Client: My target is a MarR-family DNA-binding transcriptional regulator from Actinomycetes: MVHRLDGRATWLVGRAHLRSHGLLQEAFAAAGARPYHYRLLAALEESGPLSQAELGRAAGLDRGDVTRSLDVLGGSGLILREPDPADRKRNRVSITRAGRAELYRLDAVLTEVQERFLAPLSAGERAVFLGLVARLARDPEGAREA

The starting design is a 94-residue minibinder: MSPEVRRAFEKLLASSNKAQVRKFIKILEKVAPGGDIETPEELVEEMNKEIDKTPGADSLRELVLATARASKDKDELIRKLYRYLYRAKKLAPN

Folding the sequences together gives this model.
Amino acid sequence: MVHRLDGRATWLVGRAHLRSHGLLQEAFAAAGARPYHYRLLAALEESGPLSQAELGRAAGLDRGDVTRSLDVLGGSGLILREPDPADRKRNRVSITRAGRAELYRLDAVLTEVQERFLAPLSAGERAVFLGLVARLARDPEGAREA
Amino acid sequence: MSPEVRRAFEKLLASSNKAQVRKFIKILEKVAPGGDIETPEELVEEMNKEIDKTPGADSLRELVLATARASKDKDELIRKLYRYLYRAKKLAPN
């Protein structure tokens, strides 16, 4: 380890990200799912039926990733794709009962990952950490312009 | 948690190791997606069938029933059961 980087916030965040990413990938793989699948199911539960474009924006996924993920979720019976009544050249996507059950299962998996990731921190430190990281994740220039 | 659910959760935790709680989670995974289950009561019935086949799962029966009484619908019941069982898995001894 290069000691000069020990106090650099951008370096430390990068290392924390790698650990977080590894925990997420491991946990979701063990659960037979992908984090993209969780994000899509969550968006549908929150918003109800959405177009693929709306779903991509809500889940923060590009069009190709959405399409591939919906093929898997549809094949597993977790979502339903139907022609949009307002525009038959588009599909509307909705979550099924099985999809909601899967979402609730993955909520529990995600909570377990959060506990593992944050295990080195006390409860008080976690609250401070979340507040600070949330501020860093927002674009300060964008926030001021709002 | 209602008082009834908390009591059932504590009994389950006192009588289960992580491996047993994983078995309880597998039962819920098998039953919860069922499209013909419409009510909390129907979910309890299907869970009980699987529990009857599972040695040492009596504490799960109590938790399922208590949670169903505290849930407005099937979705809430499933959500709560996953939350409680994953918490039990975290807290239970190896």

How does it sit on the target?

Consultant: The predictions give it no reliable placement, so there are no starting contacts to describe. All structures and binding effects here are computed estimates, untested by experiment.

Client: True or false: p.Lys90Arg would cost the binder some of its binding.

Consultant: False; predicted binding rises greatly, and this mutant becomes the running best. The binder now has a defined position, with Arg90, in its fifth helix, lying against target Glu112 and Glu115 and forming a salt bridge with Glu112. Both side chains are positive, so the advantage may come from arginine's longer reach and broader hydrogen-bonding group.

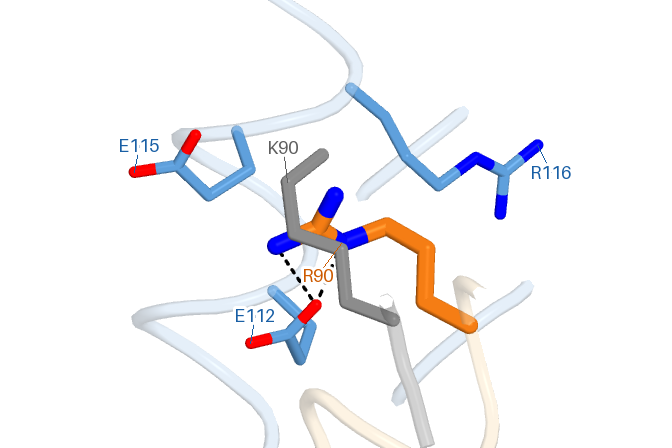
The p.Lys90Arg replacement, with the old side chain gray, the new one orange, and target Glu112, Glu115 and Arg116 blue. These views use one predicted model apiece and draw its polar contacts as dashes; the description keeps to bonds found in a majority of the models.

Client: How does p.Tyr82Glu compare with the running best in affinity?

Consultant: It is predicted to fall far short. Binder Tyr82, also in helix 5, rests against target Tyr104 and Arg105; with glutamate, the binder has no dependable placement. A possible charge attraction to Arg105 apparently cannot make up for the lost ring.

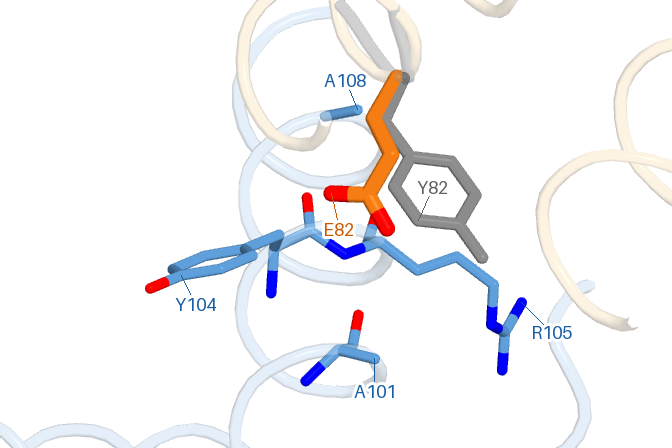
The p.Tyr82Glu mutant laid onto the earlier design's pose, with target Ala101, Tyr104, Arg105 and Ala108.

Client: Pick the word for binding with p.Gly35Gln: stronger or weaker?

Consultant: Neither; the prediction is about equal, so Gly35 stays. This binder loop position only grazes target Arg97 with either residue, and the added amide finds no new partner on the target.

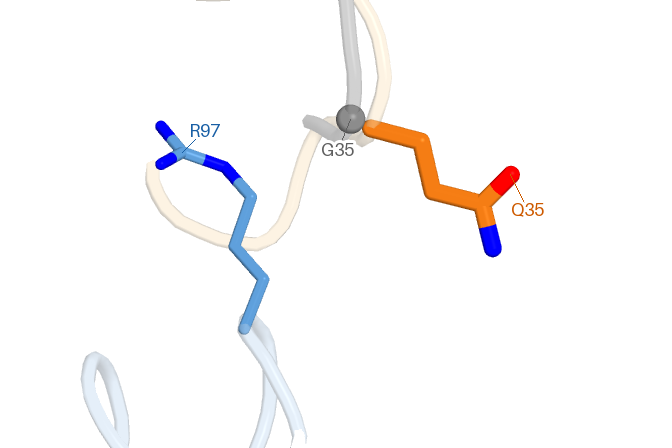
The p.Gly35Gln replacement beside target Arg97.

Client: Is the p.Arg87Asn mutant a weaker or stronger partner?

Consultant: Weaker, by the predictions. Arg87, in binder helix 5, only brushes target Glu112, and asparagine makes no lasting contact. Nearby, however, binder Arg90 loses its packing and salt bridge with Glu112, which pairs with binder Lys89 instead. Arg87 may therefore help indirectly, by supporting the Arg90 arrangement.

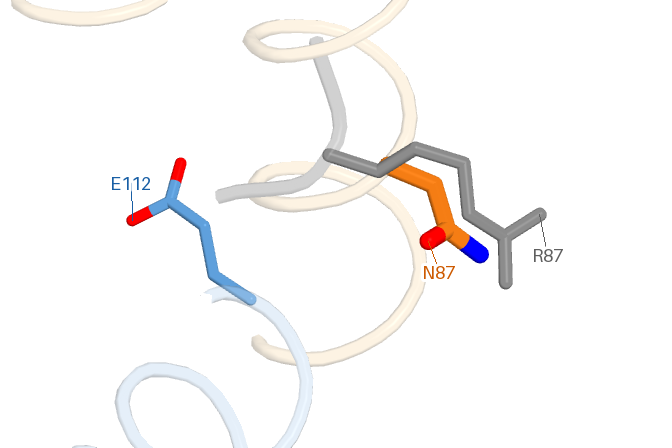
The p.Arg87Asn replacement with target Glu112.

Client: Quick question: does p.Lys74Leu improve binding?

Consultant: Yes, predicted binding goes up greatly, and Leu74 joins Arg90 in the running best. Lys74, early in binder helix 5, puts a positive charge near positive target Arg97, whereas leucine packs against that residue. Removing repulsion and covering the arginine's hydrocarbon stem probably both help, even though binder Glu38 loses its salt bridge with Arg97.

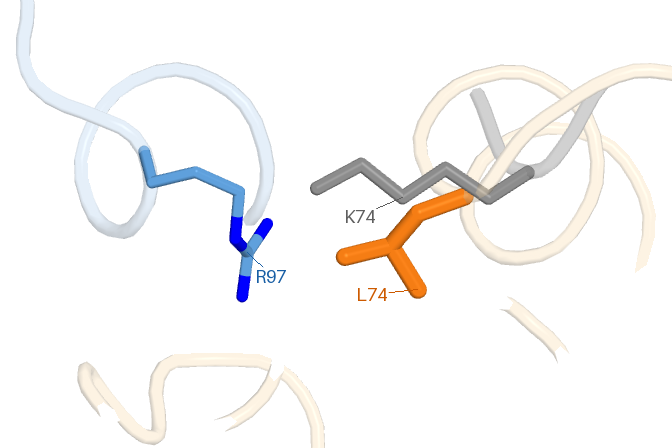
The p.Lys74Leu replacement beside target Arg97.

Client: True or false: p.Ile78Val would sacrifice some binding.

Consultant: False; modelled binding is retained, though with no clear gain, Ile78 stays. Either residue at this binder helix 5 position sits against target Ala101 and Tyr104. Valine is one carbon smaller but still branched and hydrophobic, which seems sufficient.

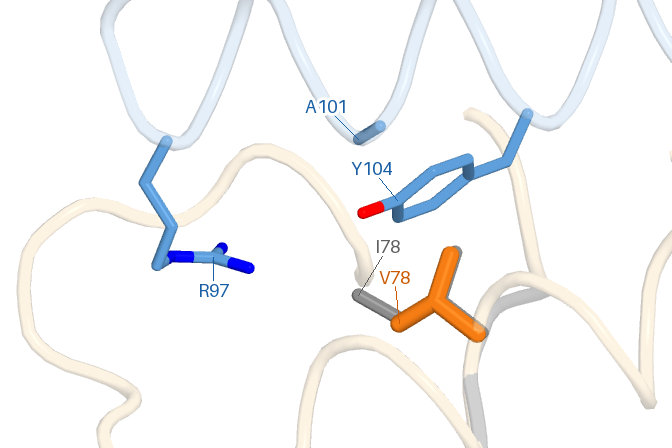
The p.Ile78Val replacement with target Arg97, Ala101 and Tyr104.

Client: I would like to know how p.Ile37Glu compares with the running best.

Consultant: It matches closely in predicted affinity and is not kept. Ile37, in the binder loop, has only marginal contact with target Arg97, and glutamate has no persistent target contact at all. Putting an opposite charge in the neighbourhood does not guarantee a salt bridge.

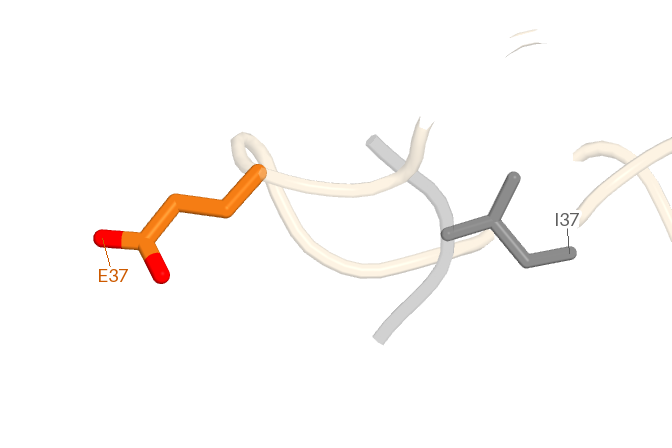
The p.Ile37Glu replacement, with the old binder laid onto the new pose and no target residue close enough to draw.

Client: Stronger or weaker: which describes p.Arg79Lys?

Consultant: Neither; computed binding is about equal, and Arg79 remains. Both side chains lean on target Tyr104 from binder helix 5. Lysine preserves the charge and a long hydrocarbon stem, so arginine's particular tip seems unnecessary here.

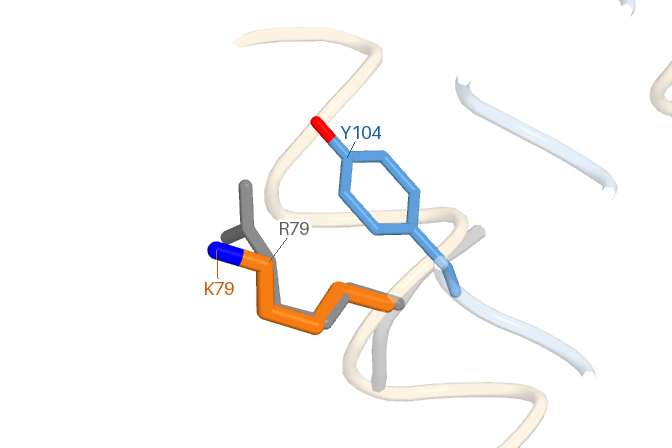
The p.Arg79Lys replacement beside target Tyr104.

Client: Does p.Asp75Phe make a weaker or stronger partner?

Consultant: Far weaker, the models suggest. Asp75, in binder helix 5, lies against target Arg100 and Tyr104 and forms a salt bridge with Arg100. Phenylalanine touches both, plus target Arg97, but cannot pair charges. Binder Leu74 also loses its packing with Arg97, and binder Tyr86 with target Glu112. The bulky ring probably both costs a useful salt bridge and disturbs the wider fit.

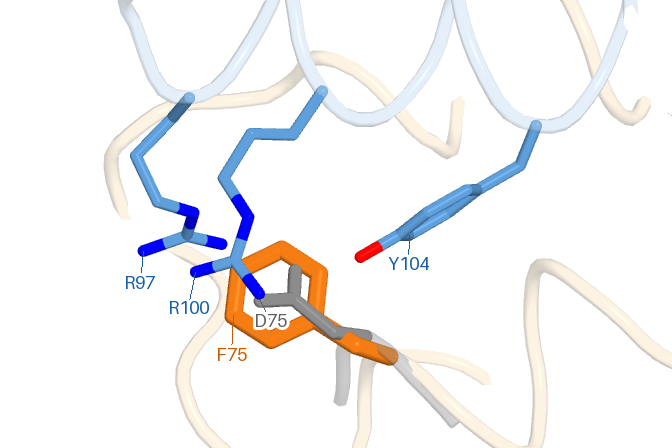
The p.Asp75Phe replacement with target Arg97, Arg100 and Tyr104.

Client: Does p.Gly34Arg make it bind better?

Consultant: Yes, predicted binding goes up, and Arg34 is carried forward with Leu74 and Arg90. Its own contacts do not explain the gain, since this binder loop position only skims target Arg97 before and after. Neighbouring binder Pro33 does gain packing against target Ala101, so replacing flexible glycine may favor a more useful loop shape.

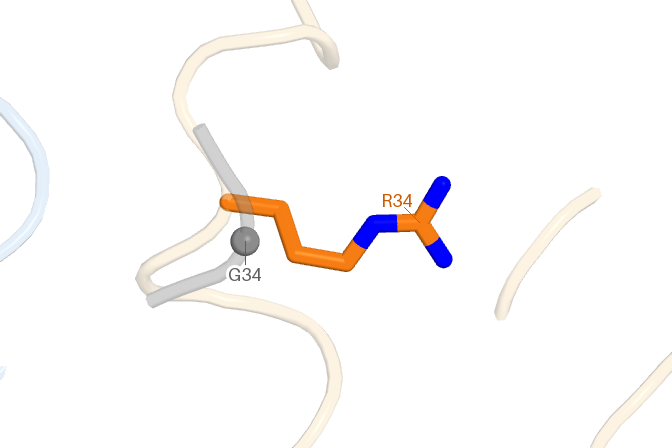
The p.Gly34Arg replacement, with no target residue near enough to show.

Client: True or false: p.Tyr82Arg would weaken binding.

Consultant: True, and the predicted loss is large. Binder Tyr82 fits against target Tyr104 and Arg105, while the arginine mutant cannot be placed with confidence. A long side chain apparently cannot stand in for the ring, and a positive charge near Arg105 may add repulsion.

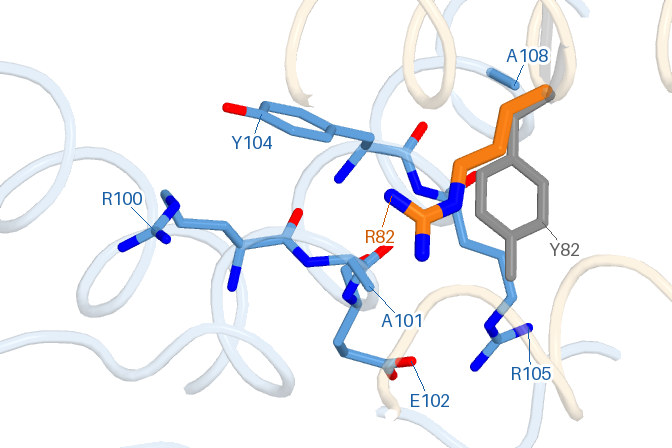
The p.Tyr82Arg mutant laid onto the earlier design's pose, with target residues including Arg100, Tyr104 and Arg105.

Client: Where does p.Arg79Val stand against the running best?

Consultant: About level in expected affinity, so it is not adopted. In the running best, binder Arg79 both packs against target Tyr104 and hydrogen-bonds to it; valine keeps only the packing. Together with the lysine mutant, this suggests that neither the hydrogen bond nor the charge is essential.

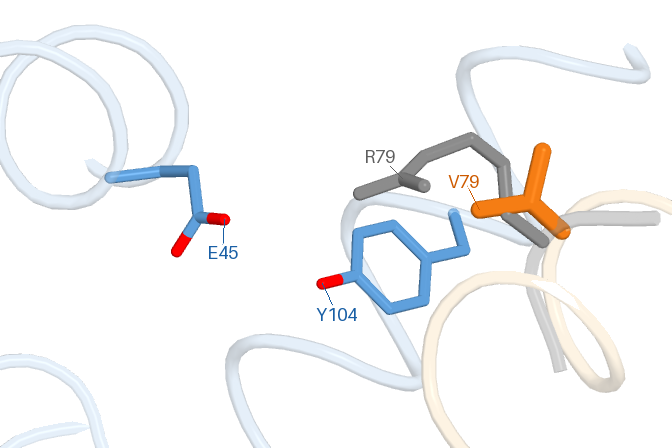
The p.Arg79Val replacement with target Glu45 and Tyr104.

Client: Choose a word for p.Glu38Asp: stronger or weaker?

Consultant: Neither; it is predicted to bind about equally, and Glu38 stays. This binder loop residue no longer pairs with target Arg97 in the running best, and the shorter aspartate has no stable target contact either. There seems little for the replacement to disturb.

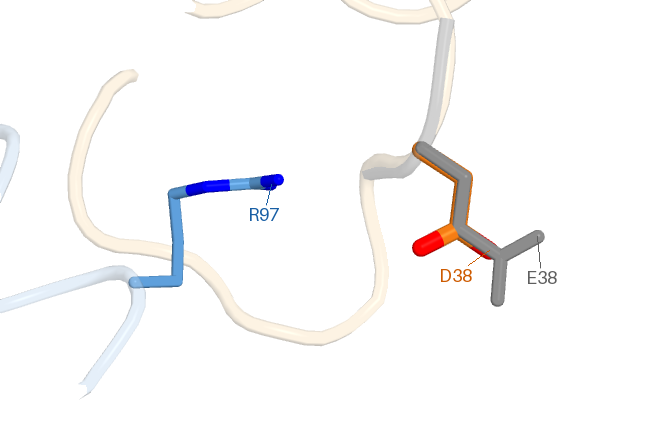
The p.Glu38Asp replacement with target Arg97.

Client: Is the p.Pro33Lys mutant a weaker or stronger partner for the target?

Consultant: Weaker, as modelled. Pro33, in the binder loop, nestles against target Ala98 and Ala101, while lysine only brushes Ala98. Binder Ile78 gains packing with Ala101, evidently without compensating. A compact, rigid ring probably suits these small nonpolar residues better than a flexible, charged chain.

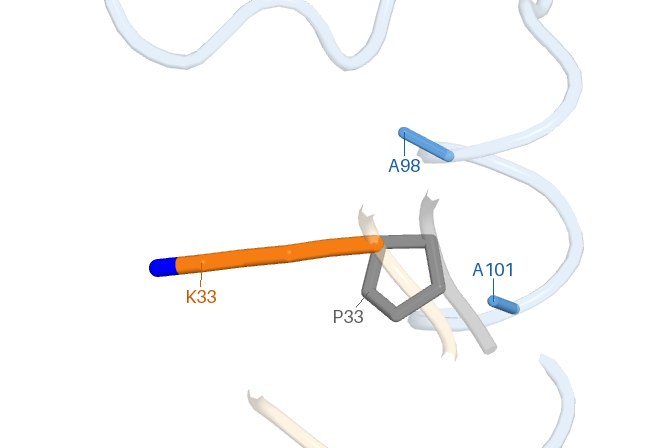
The p.Pro33Lys replacement beside target Ala98 and Ala101.

Client: Does p.Tyr82Glu help binding when made in the current running best?

Consultant: No, predicted binding is again far worse. Binder Tyr82's packing with target Tyr104 and Arg105 gives way to an uncertain placement of the whole binder. Having Leu74 and Arg34 in the binder does not rescue this replacement.

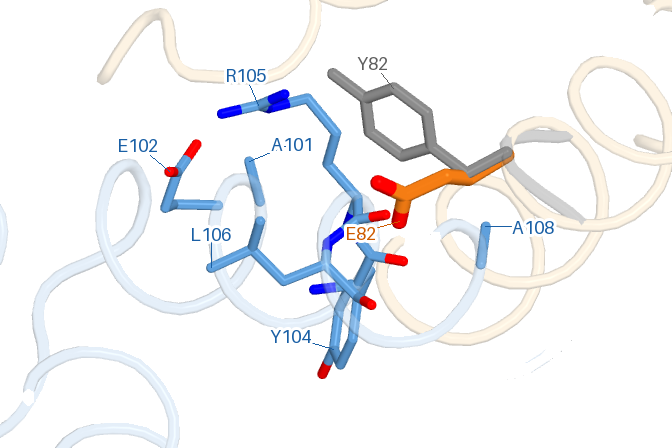
The p.Tyr82Glu mutant overlaid on the earlier design's pose, with target residues including Ala101, Tyr104, Arg105 and Ala108.

Client: True or false: p.Tyr82Phe would cost some binding.

Consultant: False; predicted binding holds about steady, and the running best keeps Tyr82. Phenylalanine lies against target Tyr104 and Arg105 just as tyrosine does. Since the two differ only by a hydroxyl, the aromatic ring appears to be the part that matters.

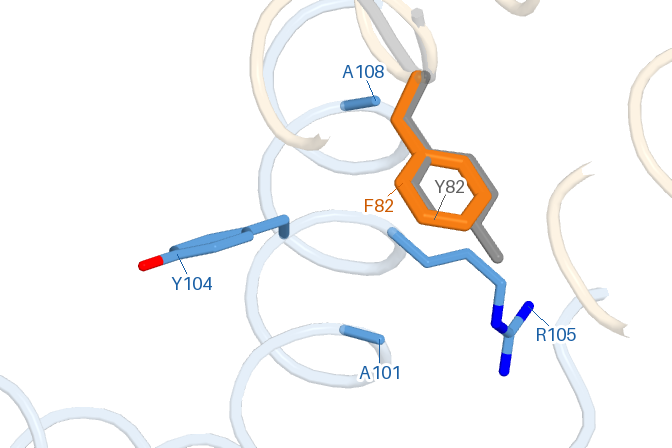
The p.Tyr82Phe replacement with target Ala101, Tyr104, Arg105 and Ala108.

Client: How does the affinity of p.Tyr86Gln compare with the running best?

Consultant: It falls short in the predictions. Tyr86, one turn along binder helix 5 from Tyr82, covers target Arg105, Ala108 and Val109. Glutamine keeps the latter two but trades Arg105 for target Glu112. A narrow polar side chain is probably a poorer cover for this largely nonpolar patch than a broad ring.

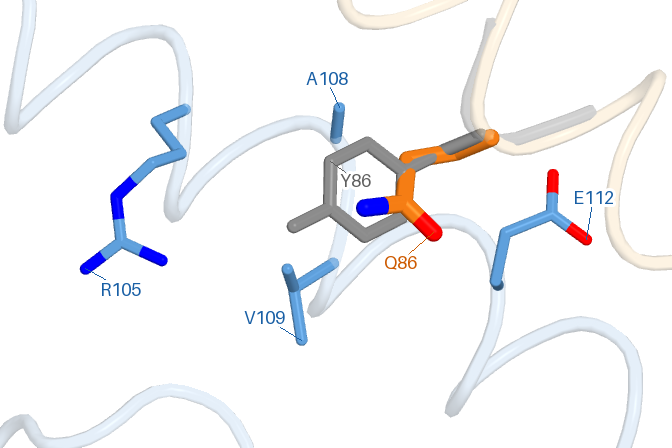
The p.Tyr86Gln replacement with target Arg105, Ala108, Val109 and Glu112.

Client: Is p.Ile37Trp a weaker or stronger partner?

Consultant: Weaker, according to the models. Both residues at this binder loop position barely reach target Arg97, so the contacts do not explain it. Because glutamate is tolerated here, tryptophan's bulk may be the problem, perhaps through distorting the loop.

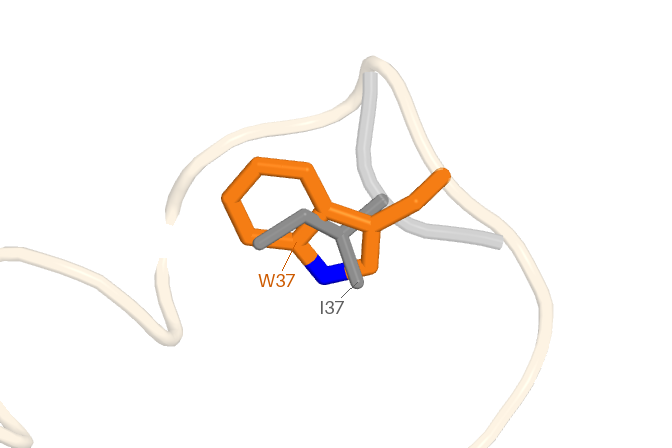
The p.Ile37Trp replacement, with no target residue within drawing range.

Client: Quick question: does p.Tyr82Ala bind the target better?

Consultant: No, it is predicted to bind far worse. Where binder Tyr82 presses against target Tyr104 and Arg105, alanine makes only glancing contact with them and with Ala108. No charge is introduced, which suggests that losing the ring is damaging in itself.

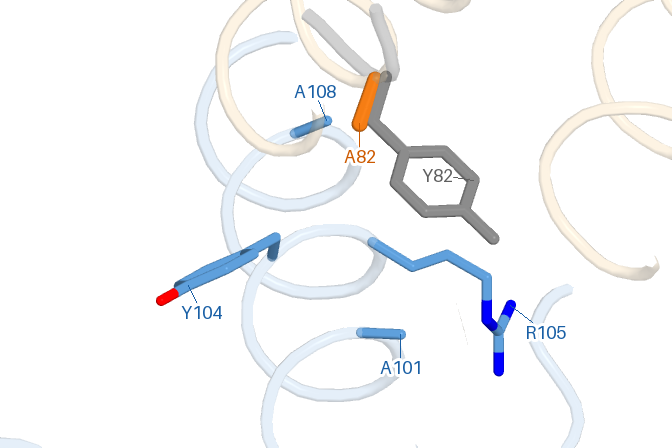
The p.Tyr82Ala replacement with target Ala101, Tyr104, Arg105 and Ala108.

Client: Which design comes out best overall?

Consultant: The one carrying p.Gly34Arg/p.Lys74Leu/p.Lys90Arg. It is predicted to bind far better than the start, with a confidently modelled interface. Its sequence is: MSPEVRRAFEKLLASSNKAQVRKFIKILEKVAPRGDIETPEELVEEMNKEIDKTPGADSLRELVLATARASKDLDELIRKLYRYLYRAKRLAPN

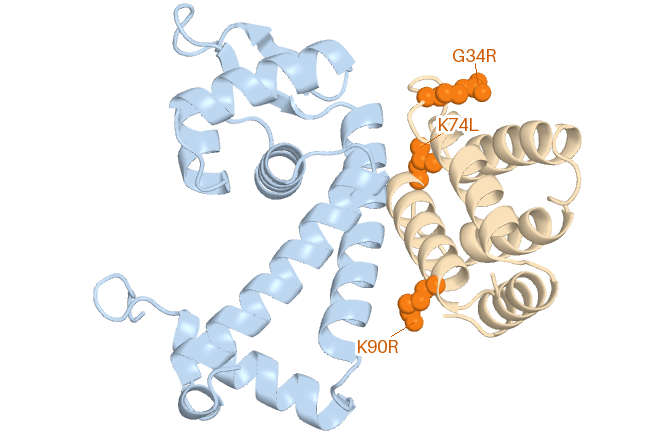
The whole final complex, with the target pale blue, the binder pale orange, and side chains that differ from the start as orange spheres.

Client: What does this target want from a binder?

Consultant: The predictions favor a binder helix laid along the target's helical surface from Arg97 to Glu115, with aromatic rings in the middle. Binder position 82 needs tyrosine or phenylalanine against target Tyr104 and Arg105, and position 86 prefers tyrosine to glutamine over Arg105, Ala108 and Val109.

Toward the ends, they favor matched charges: binder Asp75 with target Arg100, and binder Arg90 with target Glu112, possibly supported by binder Arg87. Nonpolar packing adds to this, with binder Leu74 on target Arg97 and binder Pro33 on target Ala98 and Ala101, perhaps helped by the adjacent Arg34. Glu29, in binder helix 2, also forms a salt bridge with target Arg105, though no mutant tests its importance.

The binder tolerates valine at 78, lysine or valine at 79, glutamine at 35, glutamate at 37 and aspartate at 38. The predictions argue against lysine at 33, 74 or 90, asparagine at 87, bulky rings at 37 or 75, and especially against losing the ring at 82.